# Reading the interface of a minibinder and a MarR-type protein

The target is an HTH marR-type domain-containing protein, or possibly one domain of it: MSRTKARAALLLELEDAMRRSSAQGVLYGQTVANVAGIANSDLECMDILYLEGRVTAGRLAEVTGLTTGAITGVVDRLEKAGLVRRERDEKDRRKVFIAVVPEAIAKLGQFYVPMQQAMEKVFGAYSDEELRLLLRFANEAYKGVLTATEALKGVLDTPPEKRPELKLKKRPRRS

The starting design is a minibinder of 80 residues: ELEEPLYYANQAIDEIEKAAKVKRNYHPDDEEKGAEIRRHLREAEEYVRKAREAAGSEGMVGRFQERAIRMVRREAFGNE

Structure prediction before any mutation:
């Protein structure tokens, strides 16, 4: 058995494990939204605001893929709930940013205590050197996923009839 | 196992909300409200510490509440 076959098997195992973990992370986020009583799009916007700080509605639309109208609805809903606020730029008063308020971060964070506890236990099994390797891998994998996502989005510039198809074709009806 | 860490995280949230409520009408010259905000933030920090102790956590548990505490402190008092 060559080292080439052993490496290929290891890479398949790694890819499968990463896929499973990623899928479970998506399901965890959906569970948070359900338990918190907010829409998935509301939670997605809150996550972006937490990670990036204050941003414009245009930035939220860009990252989420939602229409500007959908983003306006999300922001209005979150602002009415007291979870976000609109802030004007000091230099350009026409520019409006959206920011999450501190108490919203604290309240949303309660739903991640189980994740924090579980992941701290997982990380506790590794040395600092191993954690530094995992961190390097995680950062590079993130960049790889971004690149792949942009390539896939490029399919949307293709006429619909030339796009890859997932749906099974129905048998033709005769009129 | 999740009950106790979550309970303390919720107590921290309560104190953070109290601090934020006082902050809404806070002006820097109002020493009484400033002291009240600091008291609530100190209590929130204590509850984060208790949540971590209950979970056996070195720092991951409660970090969202910790960030919220820092944000309220910065908004109220700047770079003190």
């Amino acid at each position: 058995m060559s080292r080439t076959k052993a490496r290929a098997a290891l890479l398949l195992e790694l890819e499968d494990a990463m896929r499973r973990s990623s899928a479970q992370g998506v399901l965890y986020g959906q569970t948070v939204a359900n338990v918190a009583g907010i829409a998935n799009s509301d939670l997605e916007c809150m996550d972006i605001l937490y990670l990036e700080g204050r941003v414009t509605a245009g930035r939220l639309a860009e990252v989420t893929g939602l229409t500007t109208g959908a983003i306006t609805g999300v922001v209005d809903r979150l602002e009415k709930a007291g979870l976000v606020r609109r802030e004007r730029d000091e230099k350009d008063r026409r520019k409006v940013f959206i920011a999450v308020v501190p108490e919203a971060i604290a309240k949303l964070g309660q739903f991640y205590v189980p994740m924090q506890q579980a992941m701290e236990k997982v990380f506790g099994a590794y040395s600092d050197e191993e954690l530094r390797l995992l961190l390097r891998f995680a950062n590079e994998a993130y960049k790889g996923v971004l690149t792949a996502t942009e390539a896939l989005k490029g399919v949307l510039d293709t006429p619909p009839e030339k796009r890859p198809e997932l749906k099974l074709k129905k048998r033709p009806r005769r009129s | 196992e999740l009950e106790e860490p979550l309970y303390y995280a919720n107590q921290a949230i309560d104190e953070i909300e109290k601090a934020a409520k006082v902050k809404r009408n806070y002006h820097p010259d109002d020493e009484e409200k400033g002291a009240e905000i600091r008291r609530h933030l100190r209590e929130a920090e204590e509850y984060v510490r208790k949540a971590r102790e209950a979970a056996g956590s070195e720092g991951m548990v409660g970090r969202f509440q910790e960030r919220a505490i820092r944000m309220v402190r910065r908004e109220a008092f700047g770079n003190e």

The site is mostly helical, running from target P102 to F123, with target Y50 and R85 nearby. The binder meets it mainly through helix 1, helix 3 and the loop leading into helix 3. All structures and binding outcomes here are computed, not measured. Each step alters the best design so far, called the template, and is compared with it.

## Helix 1 and the face of helix 3

Step 1 makes the change L2E near the start of the binder, where leucine rests against target P114. The predicted interface is likely on a par with the template's, so L2 stays. The glutamate makes no lasting contact with the target, which suggests that the contact with P114 is worth little.

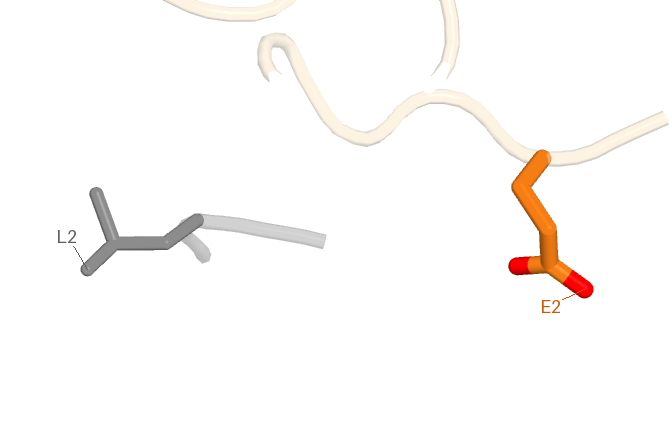
L2E, with the old binder laid onto the new pose, the old side chain gray and the new one orange; target residues, blue in close-ups, are too distant to appear. Only one of the repeated predictions is pictured each time, with dashes for its possible hydrogen bonds; the text counts only contacts that most of the models share.

Step 2 combines P5V, F64Y and R74E. Binder P5 grazes target V113 and Q117, binder F64 lies against target Y50, G109 and Y112, and binder R74 has no steady partner. Predicted binding improves, and all three changes enter the template.

V5 now packs against target V113, while Y64 keeps the phenylalanine's partners and adds target I105 and L108. E74 stays out of contact. Elsewhere, binder L6 and M60 gain packing, while binder I16 and V61 lose some. Broader coverage of hydrophobic surface is a plausible cause, but no single change can take the credit.

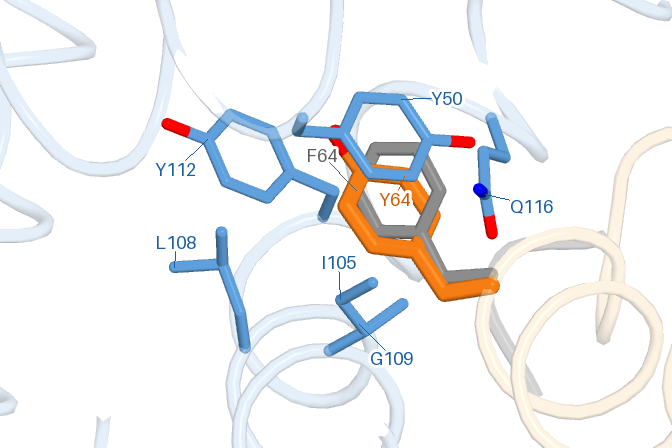
F64Y among target Y50, I105, L108, G109, Y112 and Q116.

Step 3 tries R24Y in helix 1, replacing an arginine that forms a salt bridge with target E103. The modelled binder probably holds the target just as tightly, and R24 is retained. The tyrosine finds no steady partner. The salt bridge thus appears dispensable, perhaps because water competes well for both charges.

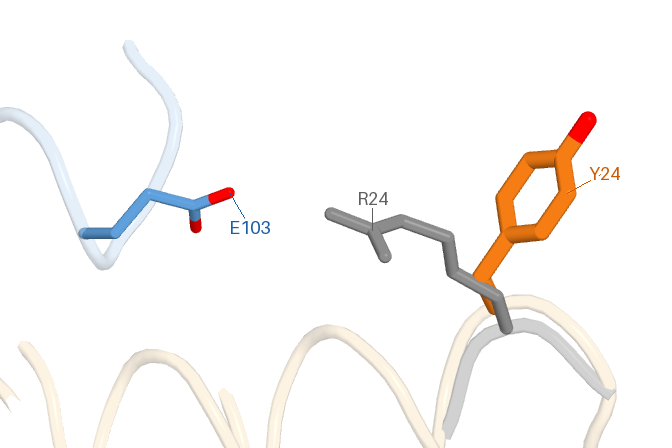
R24Y beside target E103.

## The loop and the length of helix 3

Step 4 makes E58D in the binder's loop, where the backbone of E58 hydrogen-bonds to target E120. In this binder the change is predicted to be neutral, and the template stands. D58 makes the same bond, as is reasonable for an interaction that does not use the side chain.

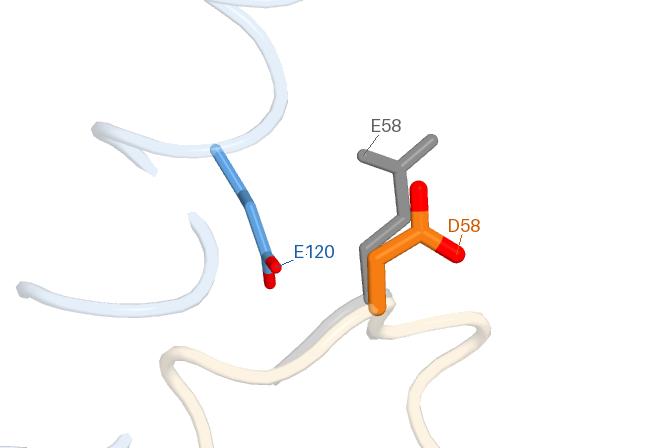
E58D beside target E120.

Step 5 combines V5P, A9E and Y64N. Binder V5 touches target V113, binder A9 has no steady contact, and binder Y64 sits among target Y50, I105, L108, G109 and Y112. The predicted interface is far worse than the template's, and none of the changes is kept.

P5 loses contact, and E9 only brushes target Q110 and V113. N64 hydrogen-bonds to target Y50 but no longer reaches L108 or Y112. Binder A55 also leaves target Q117, and binder E58 and G59 lose their backbone bonds to target E120. A small amide probably covers the nonpolar patch poorly compared with a ring, though the other two changes may share the blame.

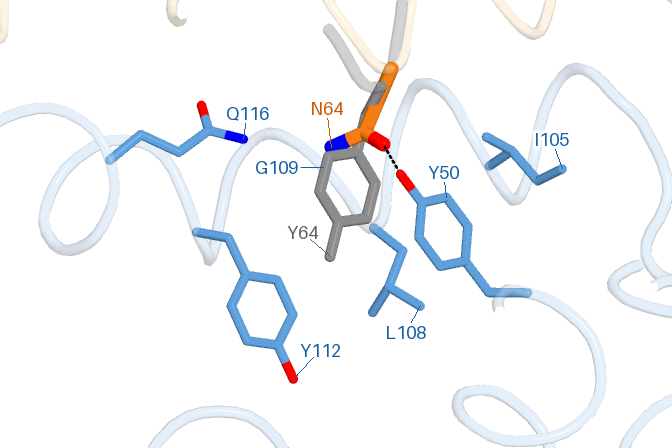
Y64N among target Y50, I105, L108, G109, Y112 and Q116.

Step 6 tries E75I toward the end of helix 3, where glutamate pairs with target R85. Predicted binding is greatly reduced, so E75 stays. The isoleucine merely skims target P102, and binder A55, E58 and G59 lose the same contacts as in step 5. An uncharged side chain cannot replace the salt bridge, which may help seat the whole binder.

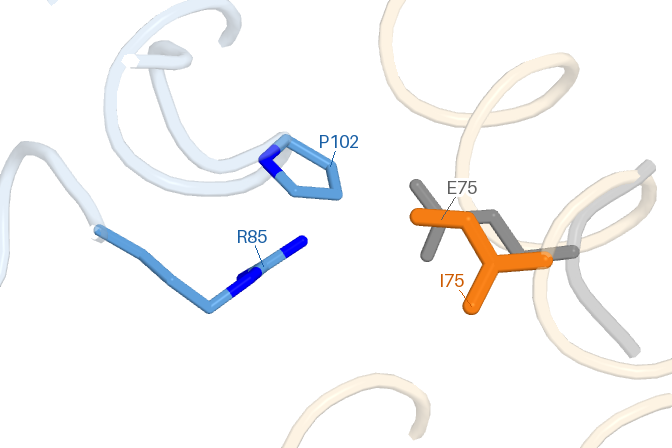
E75I with target R85 and P102.

Step 7 makes Q65M in helix 3. The glutamine lies against target A106 and hydrogen-bonds to its backbone. The change probably leaves the modelled binder holding less tightly, and it is dropped. Methionine still touches A106 but cannot donate that bond. Binder V61 gains contacts with target G109, Y112 and V113, while binder A55, E58 and G59 again lose theirs. The glutamine's bond may therefore set the binder's alignment in a way that extra packing does not.

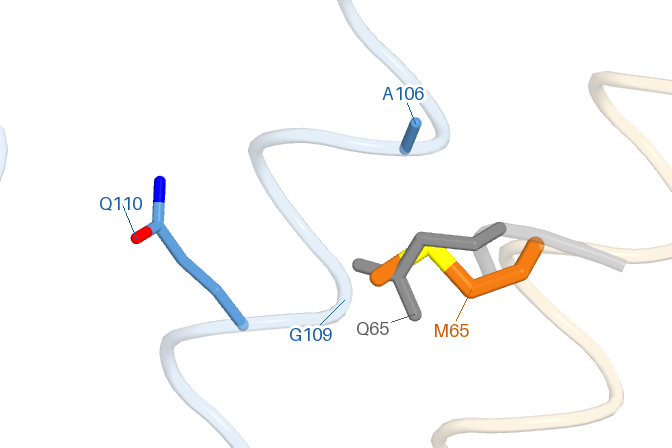
Q65M with target A106, G109 and Q110.

## Along helix 1

Step 8 tries E17V, replacing a glutamate that forms a salt bridge with target K107. Introduced into this binder, it is a predicted improvement and joins the template. V17 only lightly touches target E103 and K107, but its neighbour I16 regains contact with target A106. A compact, uncharged side chain may let the helix settle better, outweighing the lost charge pair.

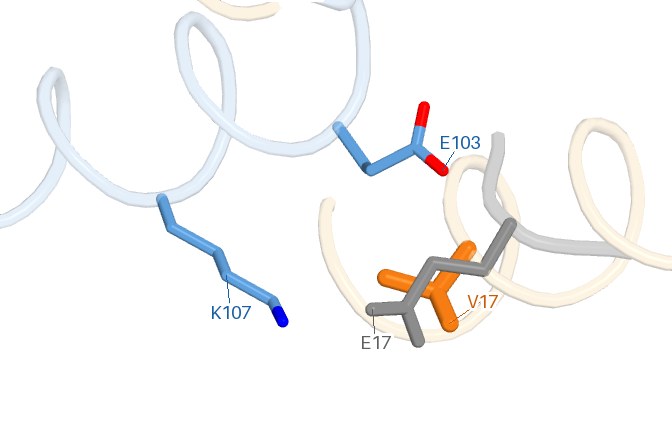
E17V with target E103 and K107.

Step 9 makes A9V, at an alanine with no steady target contact. The predicted interface is likely better than the template's, and V9 is carried forward. It packs against target Q110 and V113. Its two additional carbons probably fill space that alanine leaves open, with V113 offering a matching nonpolar surface.

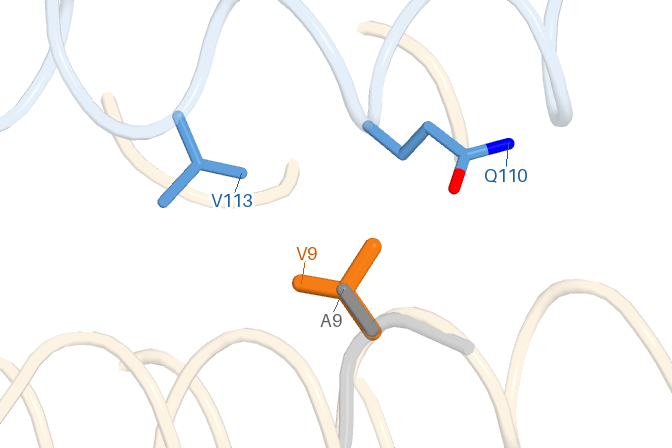
A9V with target Q110 and V113.

Step 10 tries L2Y, at the leucine lying on target P114. Predicted binding is essentially unchanged, so L2 remains. The tyrosine spans target V113 and P114, but binder V5 and L6 lose their contacts with V113. The larger ring seems to trade one set of contacts for another.

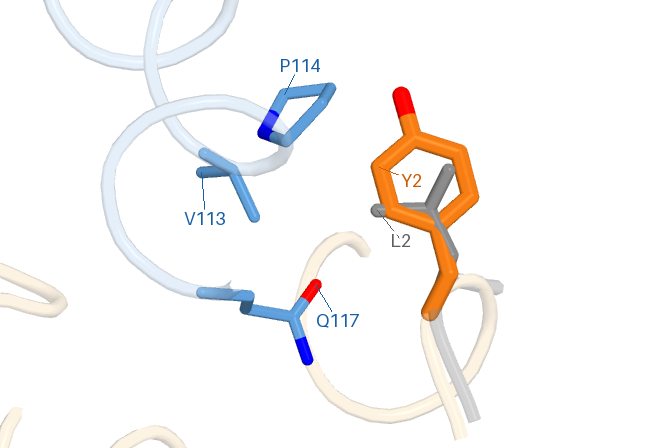
L2Y with target V113, P114 and Q117.

## The loop and the helices beside it

Step 11 makes E58R, reversing the charge of the loop residue whose backbone bonds to target E120. The modelled binder probably binds just as tightly, and E58 stays. The backbone bond persists, and the arginine forms no salt bridge with E120. With glutamate, aspartate and arginine all faring alike, the side chain appears to matter little here.

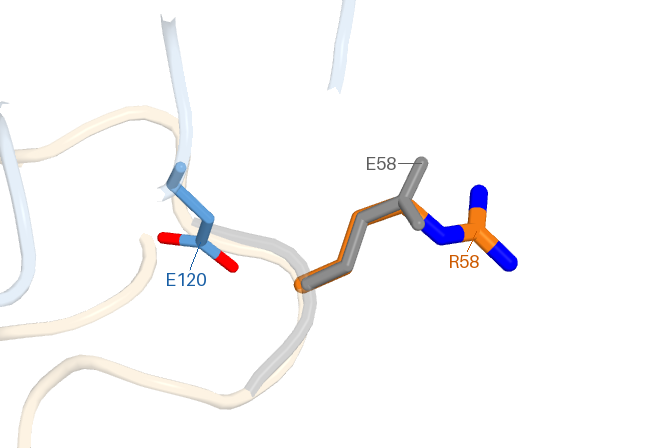
E58R beside target E120.

Step 12 tries G62Q, at a loop glycine that lightly touches target Q116. In this binder it is a large predicted setback, and G62 is retained. The glutamine also only grazes Q116, but the contacts around it shift. Binder E58 loses its bond to target E120, and binder M60 leaves target M119 and E120. Binder M60 and V61 now meet target Y112, and binder S57 packs against E120. Glycine permits backbone angles that other residues resist, so the loop may need it to take its shape.

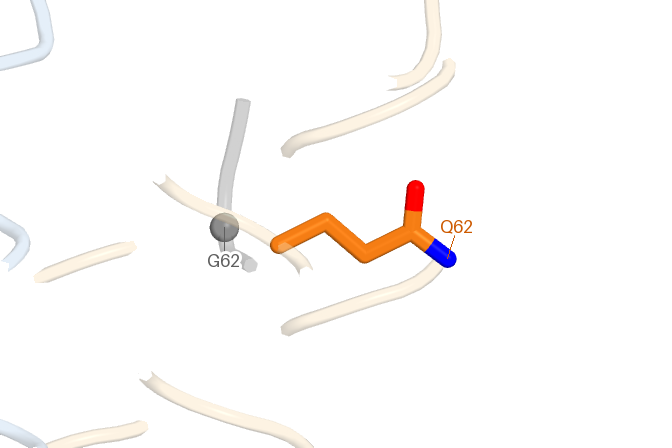
G62Q, with no target residue near enough to be drawn.

Step 13 combines L2Y, Y64R and Q65R. Binder L2 touches target P114, binder Y64 covers the patch around target Y50, I105 and Y112, and binder Q65 bonds to the backbone of target A106. The predicted interface is far worse than the template's, and all three changes are dropped.

The variant cannot be placed reliably on the target, so there are no contacts to explain the result. Because L2Y alone is neutral, suspicion falls on the arginines, which would bring adjacent positive charges to a largely nonpolar patch. Their separate effects are unknown.

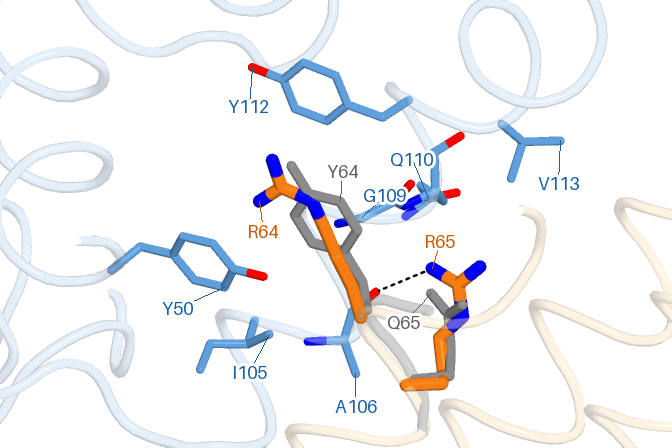
Y64R and Q65R with target Y50, I105, A106, G109, Q110, Y112 and V113.

Step 14 makes R67E in helix 3, where arginine leans on target Y50 and hydrogen-bonds to its backbone. Predicted binding is about the same, and the template keeps R67. The glutamate hardly reaches Y50. Binder V5 and V9 also lose target V113, and binder Y64 loses target L108. The contacts do not explain why these losses cost so little.

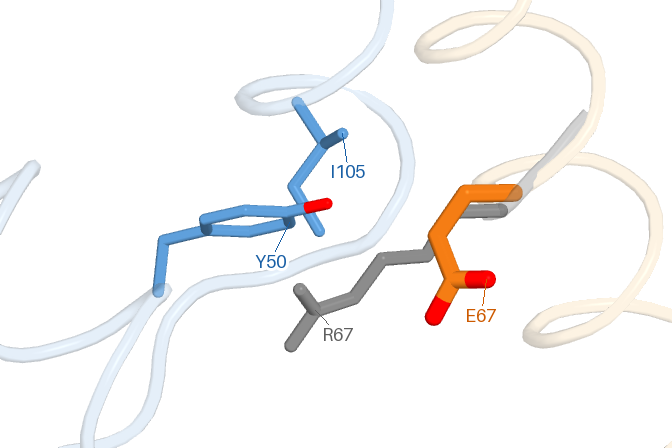
R67E with target Y50 and I105.

Step 15 tries V17R, at the helix 1 valine that brushes target E103 and K107. This probably leaves the modelled binder holding far less tightly, so V17 stays. No trustworthy bound arrangement emerges, and any reason is conjecture. A long, positive side chain may crowd the interface or repel K107, problems that valine and glutamate would largely avoid.

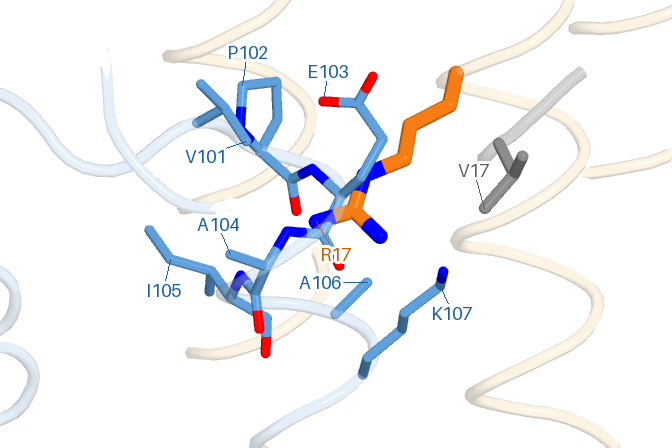
V17R laid onto the earlier design's pose, with target residues V101 through K107.

Step 16 makes V61N in the loop, where valine has only glancing contact with target Q116, Q117 and E120. Introduced into this binder, it is a predicted setback and is not kept. The asparagine grazes the same residues and target V113, while binder E58 loses its backbone bond to E120. Valine may act indirectly, supporting a loop shape that the more polar, flexible asparagine holds less well.

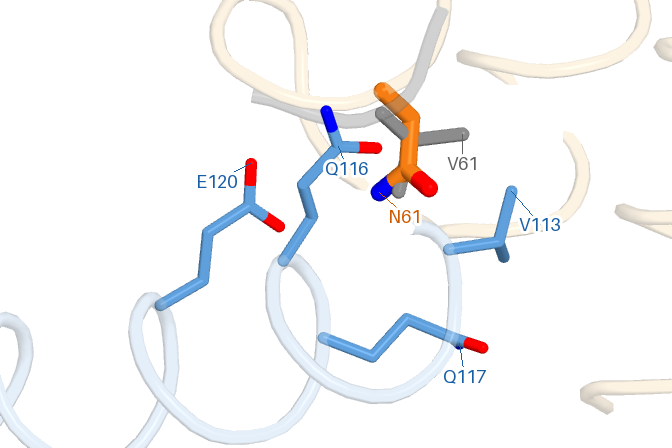
V61N with target V113, Q116, Q117 and E120.

## The interface as a whole

The best design is the template from step 9, carrying P5V, A9V, E17V, F64Y and R74E. It is predicted to bind far better than the start, and its interface is modelled with confidence.

Its sequence is: ELEEVLYYVNQAIDEIVKAAKVKRNYHPDDEEKGAEIRRHLREAEEYVRKAREAAGSEGMVGRYQERAIRMVREEAFGNE

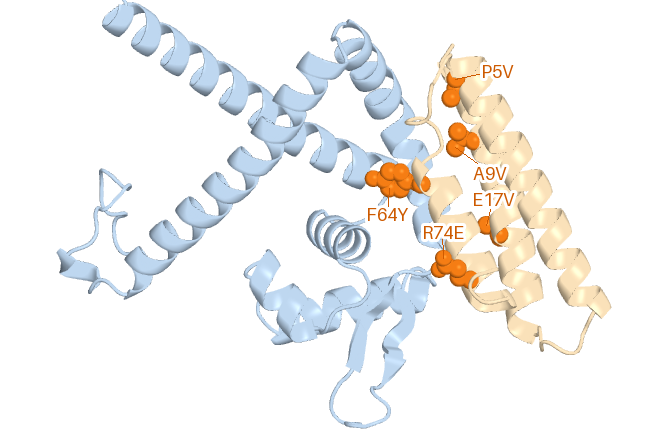
The final complex, with the target pale blue, the binder pale orange and the side chains that differ from the start as orange spheres.

On binder helix 3, the predictions favor an aromatic residue at 64 against the patch formed by target Y50, I105, L108, G109 and Y112, although that evidence comes only from combined changes. They also favor Q65 bonding to the backbone of target A106, and E75 pairing with target R85. Between these, binder A68, M71 and V72 cover target P102, but their importance is untested.

On binder helix 1, the predictions favor compact nonpolar residues: valine at 9 and 17, and possibly at 5. In the loop they favor V61 and G62, which appear to keep the backbone bonded to target E120, with binder M60 lying against target M119 and F123. Binder positions 2, 24, 58 and 67 tolerate the substitutions tried.

The predictions argue against trading the polar groups at binder positions 65 and 75 for hydrophobic ones, and against glutamine at 62, asparagine at 61 and arginine at 17. Small polar or charged residues at 64 are also suspect. Salt bridges need judging individually: in these models the one to target R85 appears important, while those to target E103 and K107 can be given up.